The target is an alpha-glucosidase C-terminal domain-containing protein from Bacillus.

Target sequence: VITDGKYEIIDMKHPNVWVYTRKLEDEVLLVVNNFYEETITYSVPEEVRVNGMKQEILISNYEDSGEDIRNLILRPYESIVYRFTK

Starting minibinder: HLRRKLSPAERRELKRLPQEYVDAAQEELEEVAEELGVTSQSDIAIALAIVTVVMMTAIREAAAPGVLKQMEEISKSAVEAGKEFLEEVAKQQ

This is the structural model for those sequences.
């Protein structure tokens, strides 16, 4: 079985979220999706290492999405793309 | 309001389907990027992220039940948004 090699699924066992990263040389994209019909809290696992990087939201399907990835409140079907740069 | 809670089996299926559609989208976006001369892996990754957000938005608007039946159409529309981003990138190169 060949992995796609392009993106990495994070926290696959979580019942409500679909989360992945794309790690590039000077950049990490983190995509967080709430597949649940209710608002949930979510903490992106510490295995996603972005310390010391500048964070921005590139895309979200809601306004005012949370910026603390370790303490998110995700609304129904909320989808957020974070970009981290060195 | 009348959204139904998914069973564990339904949740597993729903989580598997987006991954499969995203994998197919990634292949298609890579082909389009090659055709357009877009070599930036960052821009290709952003195009895929756009596909993901557009899919999730369409799922939100579709509301359960019935979203699984719409997934192929949702995926096709989302991929078009990703392609449009790559076309815009290509114009600026």
């Amino acid at each position: 079985v060949i992995t796609d090699g392009k993106y990495e699924i994070i926290d696959m066992k979580h019942p409500n979220v679909w989360v992945y990263t794309r790690k590039l040389e000077d950049e990490v994209l983190l995509v967080v999706n709430n597949f649940y019909e209710e608002t949930i809290t979510y903490s992106v696992p510490e295995e996603v290492r972005v310390n010391g990087m500048k964070q921005e939201i590139l895309i979200s399907n809601y306004e005012d999405s949370g910026e603390d990835i370790r303490n998110l409140i995700l609304r129904p079907y909320e989808s957020i793309v974070y970009r981290f740069t060195k | 309001h009348l959204r139904r809670k998914l069973s564990p089996a339904e949740r597993r299926e729903l989580k598997r389907l987006p991954q499969e559609y995203v994998d197919a989208a990634q292949e298609e976006l890579e082909e389009v990027a090659e055709e357009l001369g877009v070599t930036s892996q960052s821009d290709i990754a952003i195009a895929l992220a756009i596909v993901t957000v557009v899919m999730m938005t369409a799922i939100r608007e579709a509301a359960a039940p019935g979203v699984l039946k719409q997934m192929e159409e949702i995926s096709k529309s989302a991929v078009e948004a990703g392609k449009e981003f790559l076309e815009e990138v290509a114009k600026q190169q």

All structures and binding outcomes here are computed predictions, and none comes from an assay.

Would R11->Q be considered an affinity-maturing change? In the binder's first helix, R11 rests on target Y36 and forms a salt bridge with target E37.

Result: No, predicted affinity stays flat. Glutamine keeps the Y36 contact but loses the salt bridge, which apparently adds little here. The starting design remains the parent sequence, the best so far, from which each mutant is made and against which it is judged.

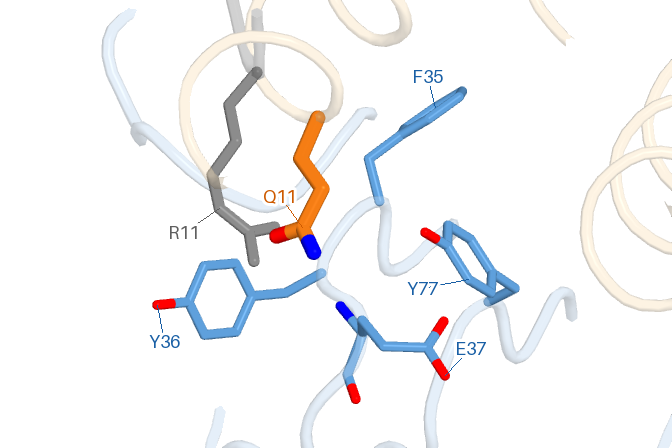
R11->Q near target Y36 and E37, with the old binder laid onto the new pose: old side chain gray, new one orange, target blue. Dashes in these pictures mark polar contacts in a single prediction; the text goes by what most predictions agree on, which may be fewer bonds.

True or false: K15->L, A49->V and I59->M together strengthen binding. K15 hydrogen-bonds to the target backbone at H14 and V17. In the second helix, A49 touches target V81 and I59 touches target Y77.

Result: False; modelled binding gets weaker, so the mutant is dropped. L15 trades the hydrogen bonds for packing, V49 also reaches target Y20 and V31, and M59 adds target F35. Contacts with target L58 and I59 disappear, so the added bulk may unseat the second helix, though no single substitution can be blamed.

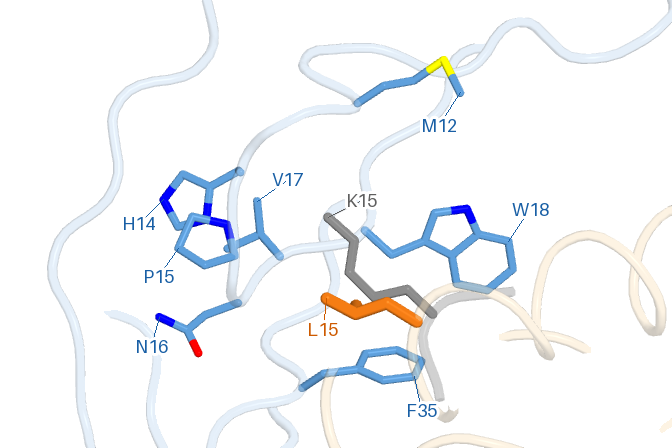
K15->L beside target H14, P15, N16, V17 and F35.

What is your verdict on V22->Y: a help, a hindrance, or neither? Binder V22, in the first helix, lies against target Y7 and W18.

Result: A help, by prediction. Tyrosine keeps those partners, adds target Y20 and hydrogen-bonds to target R22, which binder Q26 now bonds to as well. A side chain larger than valine probably fills this aromatic patch better. This mutant becomes the parent sequence.

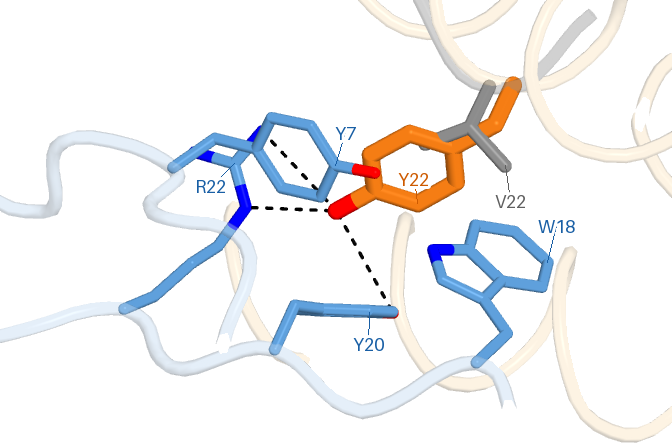
V22->Y among target Y7, W18, Y20 and R22.

Would Q26->E count as affinity maturation? Binder Q26 hydrogen-bonds to target R22.

Result: No, computed affinity holds level. Glutamate makes a salt bridge instead, perhaps gaining no more than it costs to strip water from the charges. Q26 stays.

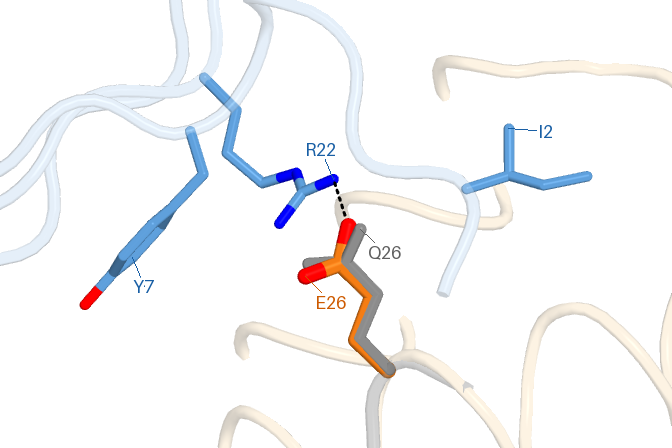
Q26->E with target Y7 and R22.

True or false: combining K15->L, Q26->E and L48->R strengthens binding. K15 bonds to the target backbone and touches target F35, Q26 bonds to target R22, and L48 in the second helix grazes target Y20 and R22.

Result: False; predicted binding is essentially unchanged, and none is kept. L15 retains only F35. E26 pairs with target R22, while R48 brings a like charge close to it, so the effects may offset each other.

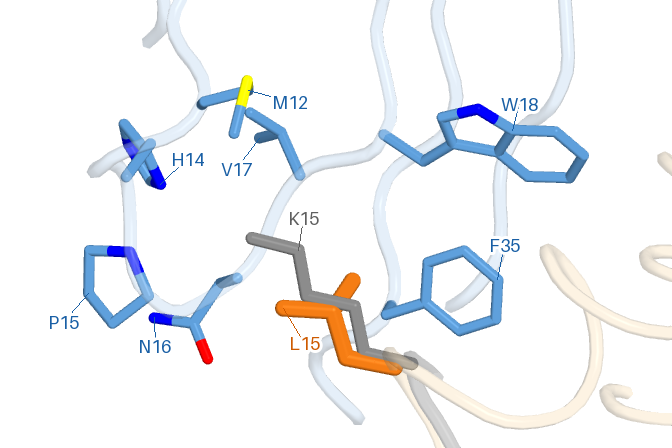
K15->L near target H14, V17 and F35.

Are P18->F, E20->K and A45->N together a help, a hindrance, or neither? In the first helix, P18 touches target F35 and E20 has no lasting partner. A45, in the second, touches target R22.

Result: A help, in the model. F18 packs against both target W18 and F35, K20 remains free, and N45 still meets R22. Binder K5 and R11 also gain contacts. A larger hydrophobic side chain between two aromatics is a plausible cause, but the substitutions are not tested separately. All three enter the parent sequence.

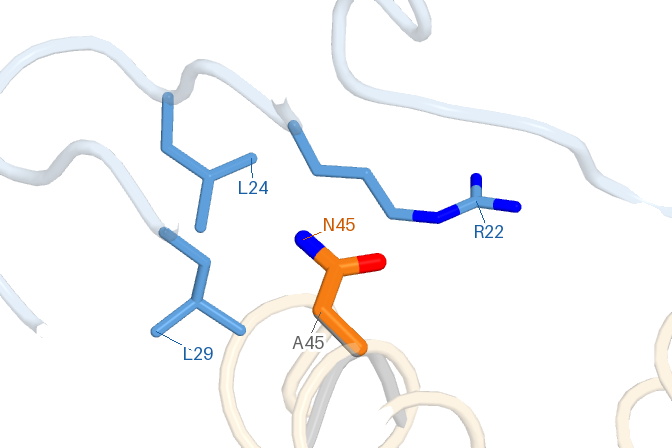
A45->N beside target R22, L24 and L29.

Would E30->L be considered affinity-maturing? Binder E30, in the first helix, has no stable target contact in this parent sequence.

Result: No, predicted affinity stays flat. Leucine finds no partner either, which likely explains why its hydrophobicity brings nothing. E30 stays.

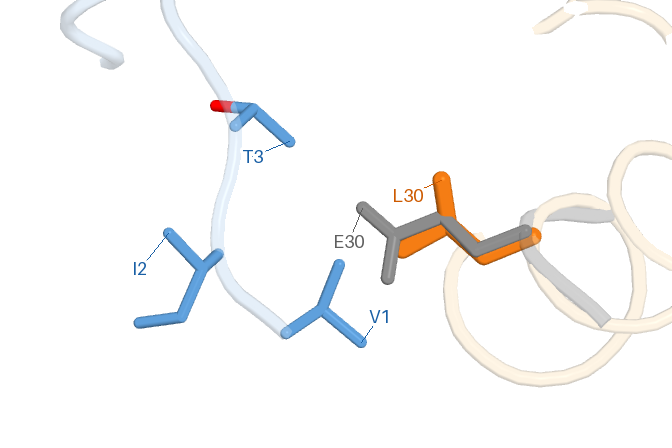
E30->L with target V1, I2 and T3.

True or false: T52->R strengthens binding. Binder T52, midway along the second helix, sits against target Y20.

Result: False; computed binding gets much weaker. Arginine still packs against Y20 and even hydrogen-bonds to it, but binder K15 loses its backbone bonds to target H14 and V17, shifting to P15. A long, charged side chain probably fits poorly against these largely hydrophobic strands. T52 stays.

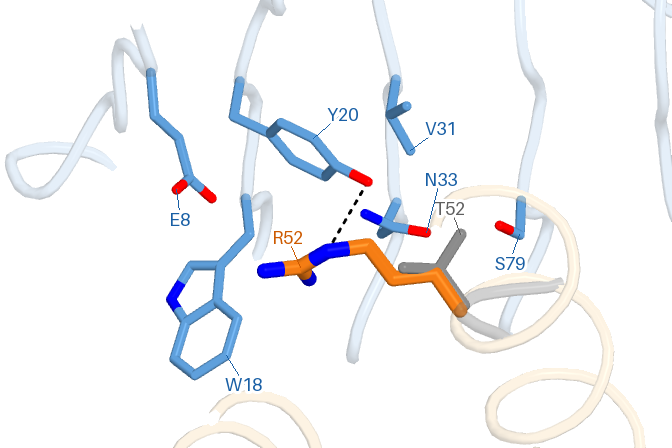
T52->R among target W18, Y20, V31 and N33.

What is your verdict on E31->L: help, hindrance, or neither? Binder E31, in the first helix, makes no persistent target contact.

Result: Neither, really, by prediction. L31 is equally unengaged, so this position seems to lie outside the interface. The parent sequence stands.

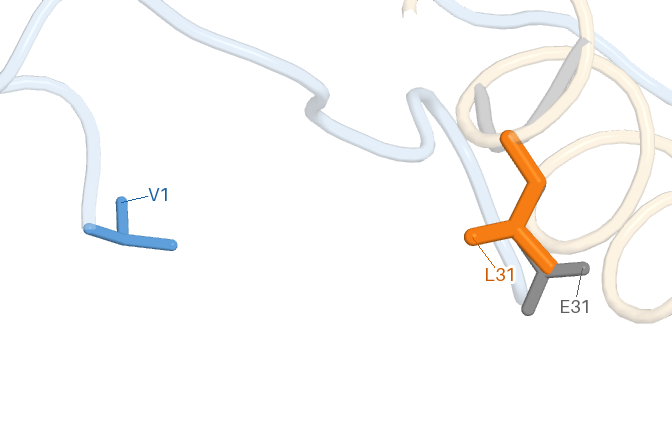
E31->L with target V1.

Would E30->D, I46->D and R60->K together mature affinity? E30 is free. In the second helix, I46 touches target L58, while R60 bonds to the backbone of target N61 and lies against target Y62 and Y77.

Result: No, modelled affinity barely moves, and the mutant is set aside. D30 stays free. D46 gains a salt bridge to target R83 but approaches the like-charged target E27. K60 keeps Y62 and Y77 while losing N61. Gains and losses may cancel.

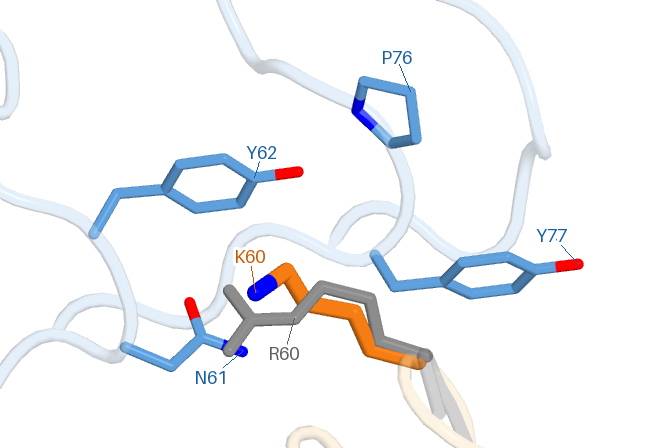
R60->K beside target N61, Y62 and Y77.

True or false: Y22->H strengthens binding. Binder Y22 packs against target Y7, W18 and Y20 and hydrogen-bonds to target Y20 and R22.

Result: False; predicted binding is about the same. Histidine gives up Y20 but keeps the others, and binder D23 gains a bond to target Y7. The smaller ring seems sufficient, though Y22 is retained.

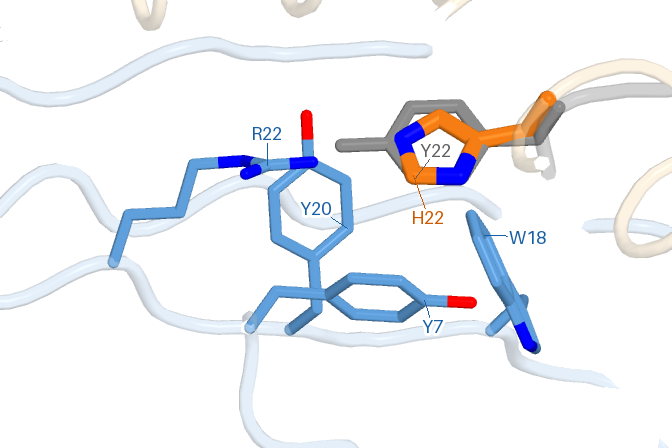
Y22->H among target Y7, W18, Y20 and R22.

Is F18->L a help, a hindrance, or neither? Binder F18 contacts target W18 and F35.

Result: Neither, as computed. Leucine reaches both, suggesting that hydrophobic bulk matters here more than an aromatic ring. F18 stays.

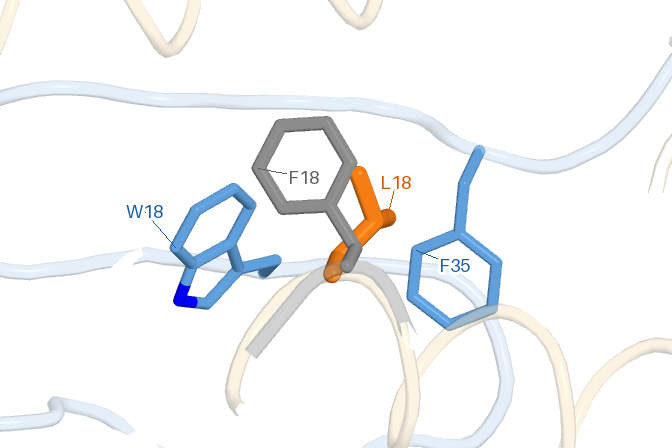
F18->L with target W18 and F35.

Would K5->R be an affinity-maturing change? In the binder's N-terminal loop, K5 touches target E37 and forms a salt bridge with target E38.

Result: No, predicted affinity stays flat. Arginine pairs with both glutamates, but charge pairs between loops are probably too exposed to add much. K5 stays.

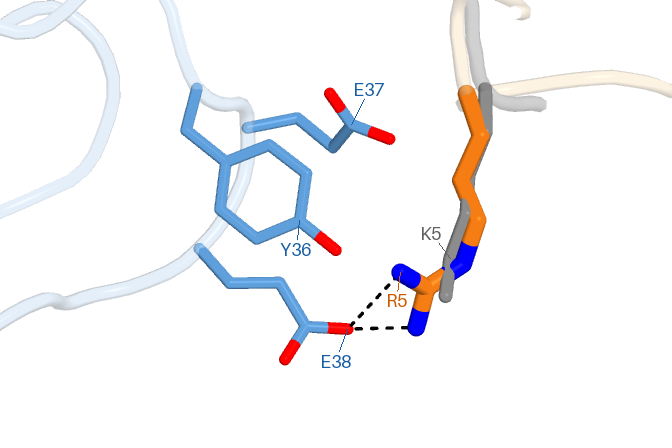
K5->R near target E37 and E38.

True or false: D23->V, M56->S and R60->V together strengthen binding. D23, in the first helix, just brushes target Y7. In the second, M56 packs against target N33, F35, Y77 and S79, and R60 engages target N61, Y62 and Y77.

Result: False; modelled binding is far weaker, and the mutant is discarded. V23 has no steady partner, S56 only grazes the surface, and V60 keeps just Y77. Binder R11 and L14 also lose target F35. Shortening both 56 and 60 likely hollows out the interface, though their shares cannot be separated.

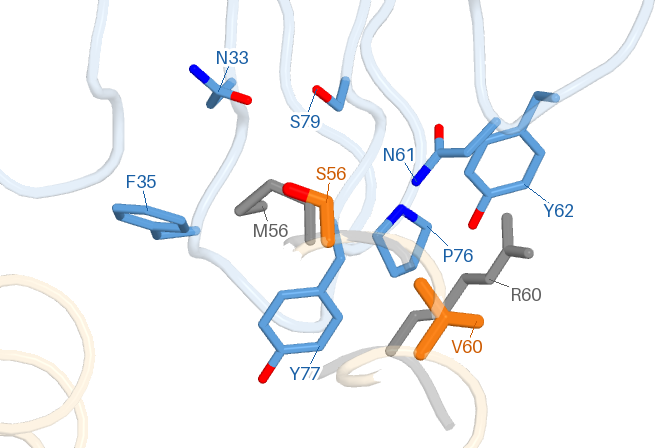
M56->S and R60->V near target N33, F35, N61, Y62 and Y77.

What is your verdict on R11->Q, E30->Y and L48->I together: help, hindrance, or neither? R11 now touches target N16, F35 and Y36, bonds to the F35 backbone and pairs with target E37. E30 is free, and L48 skims target Y20 and R22.

Result: A hindrance, by prediction, so none is kept. Q11 only hydrogen-bonds to N16, Y30 grazes R22, and I48 packs against it. Binder Q19 loses its bonds to target Y7 and W18. R11->Q alone was neutral earlier, so either R11 matters more in this parent sequence or the other substitutions contribute.

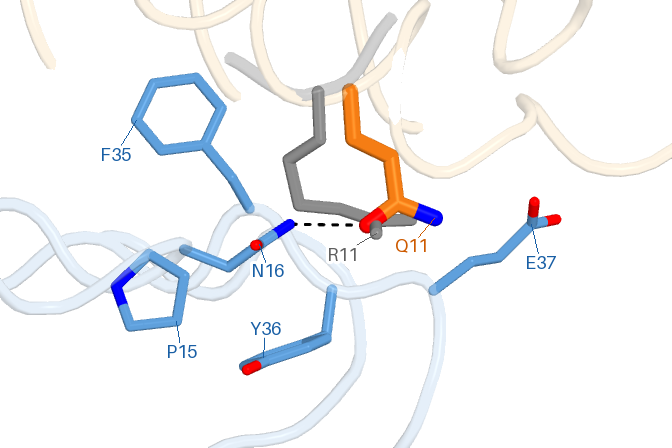
R11->Q beside target N16, F35, Y36 and E37.

Would K15->R be considered affinity-maturing? Binder K15 bonds to the target backbone at H14 and V17 and touches target F35.

Result: No, computed affinity is level. Arginine preserves these contacts and adds a backbone bond to target P15, so either long, basic side chain seems to serve. K15 stays.

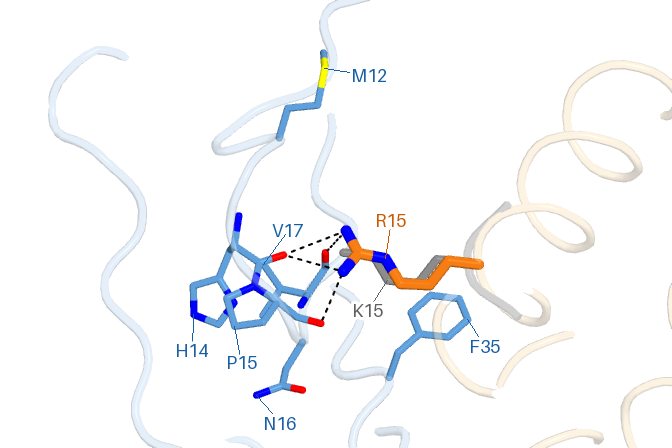
K15->R with target H14, P15, V17 and F35.

True or false: V53->S, M56->W and I59->E together strengthen binding. Along the second helix, V53 touches target I59 and N61, M56 meets target N33, F35, Y77 and S79, and binder I59 rests on target Y77.

Result: False; predicted binding falls sharply, and the parent sequence stands. S53 scarcely reaches its neighbours, and E59 puts a charge against Y77. W56 keeps methionine's partners and adds target W18 and a backbone bond to target N34. Lost hydrophobic packing, crowding by tryptophan, or both could be responsible.

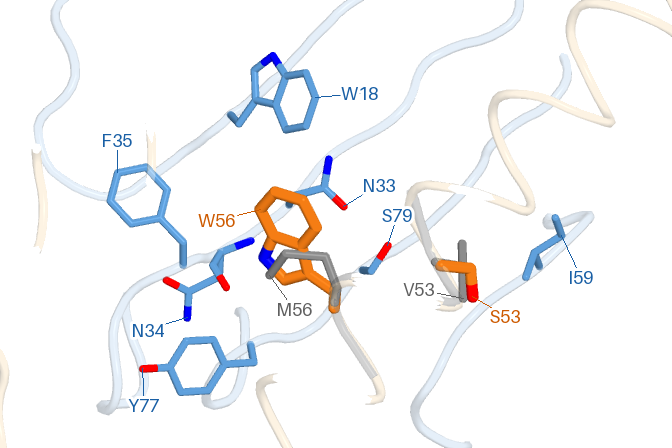
M56->W and V53->S among target W18, N33, F35, I59 and Y77.

Is Y22->I a help, a hindrance, or neither? Binder Y22 lies against target Y7, W18 and Y20, bonding to target Y20 and R22.

Result: Neither, really, in the model. Isoleucine touches only Y7 and W18, while binder D23 picks up a bond to Y7. Tyrosine's hydrogen bonds therefore look dispensable in this parent sequence, although Y22 is kept.

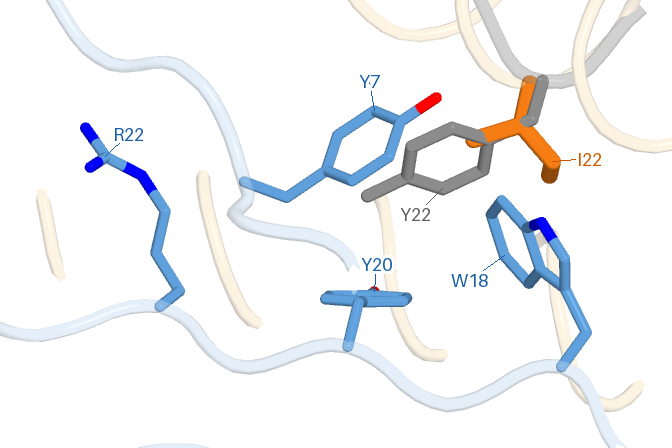
Y22->I among target Y7, W18, Y20 and R22.

Would Q19->K be an affinity-maturing change? Binder Q19, in the first helix, hydrogen-bonds to target Y7 and W18.

Result: No, predicted affinity stays flat. Lysine packs against target I9 and W18 instead, which may make up for the lost bonds. Q19 stays.

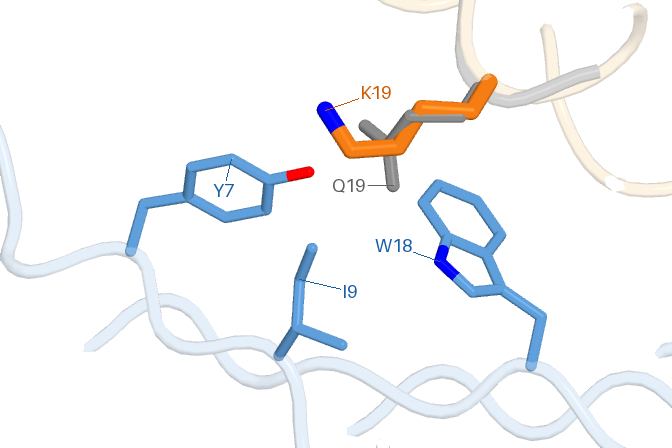
Q19->K beside target Y7, I9 and W18.

The best design carries P18->F, E20->K, V22->Y and A45->N. It is predicted to bind far better than the starting minibinder, with a confidently modelled interface.

Final sequence: HLRRKLSPAERRELKRLFQKYYDAAQEELEEVAEELGVTSQSDINIALAIVTVVMMTAIREAAAPGVLKQMEEISKSAVEAGKEFLEEVAKQQ

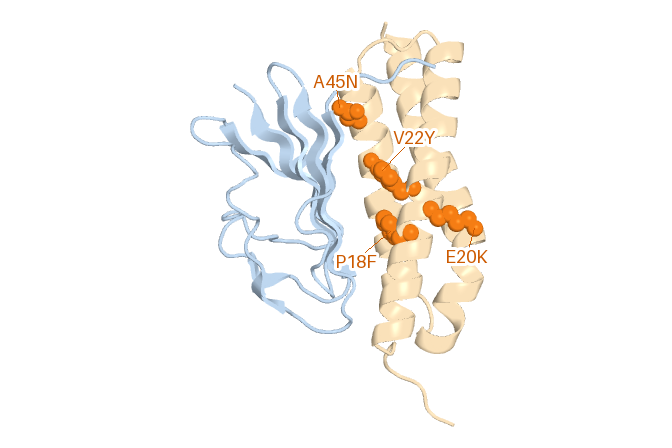
The final complex, target pale blue and binder pale orange, with side chains that differ from the start as orange spheres.

The predictions favor a binder that covers the target's aromatic residues with well-fitted side chains. On the first helix, position 22 prefers something larger than valine against target Y7 and W18, with tyrosine, histidine and isoleucine performing alike. Position 18 suits phenylalanine or leucine against target W18 and F35. Lysine or arginine at binder 15 reaches the target backbone, and R11 is worth retaining beside target F35 to E37.

On the second helix, the predictions favor compact T52 against target Y20, hydrophobic V53, M56 and I59 across target I59, F35 and Y77, and a long, basic residue at 60 beside target Y62 and Y77. Apart from position 52, that advice rests on combined substitutions. Avoid arginine at 52, and avoid shrinking 56 and 60 together or pairing tryptophan at 56 with polar residues at 53 and 59. Extra salt bridges from binder 5 or 26, and leucine at 30 or 31, bring no predicted gain.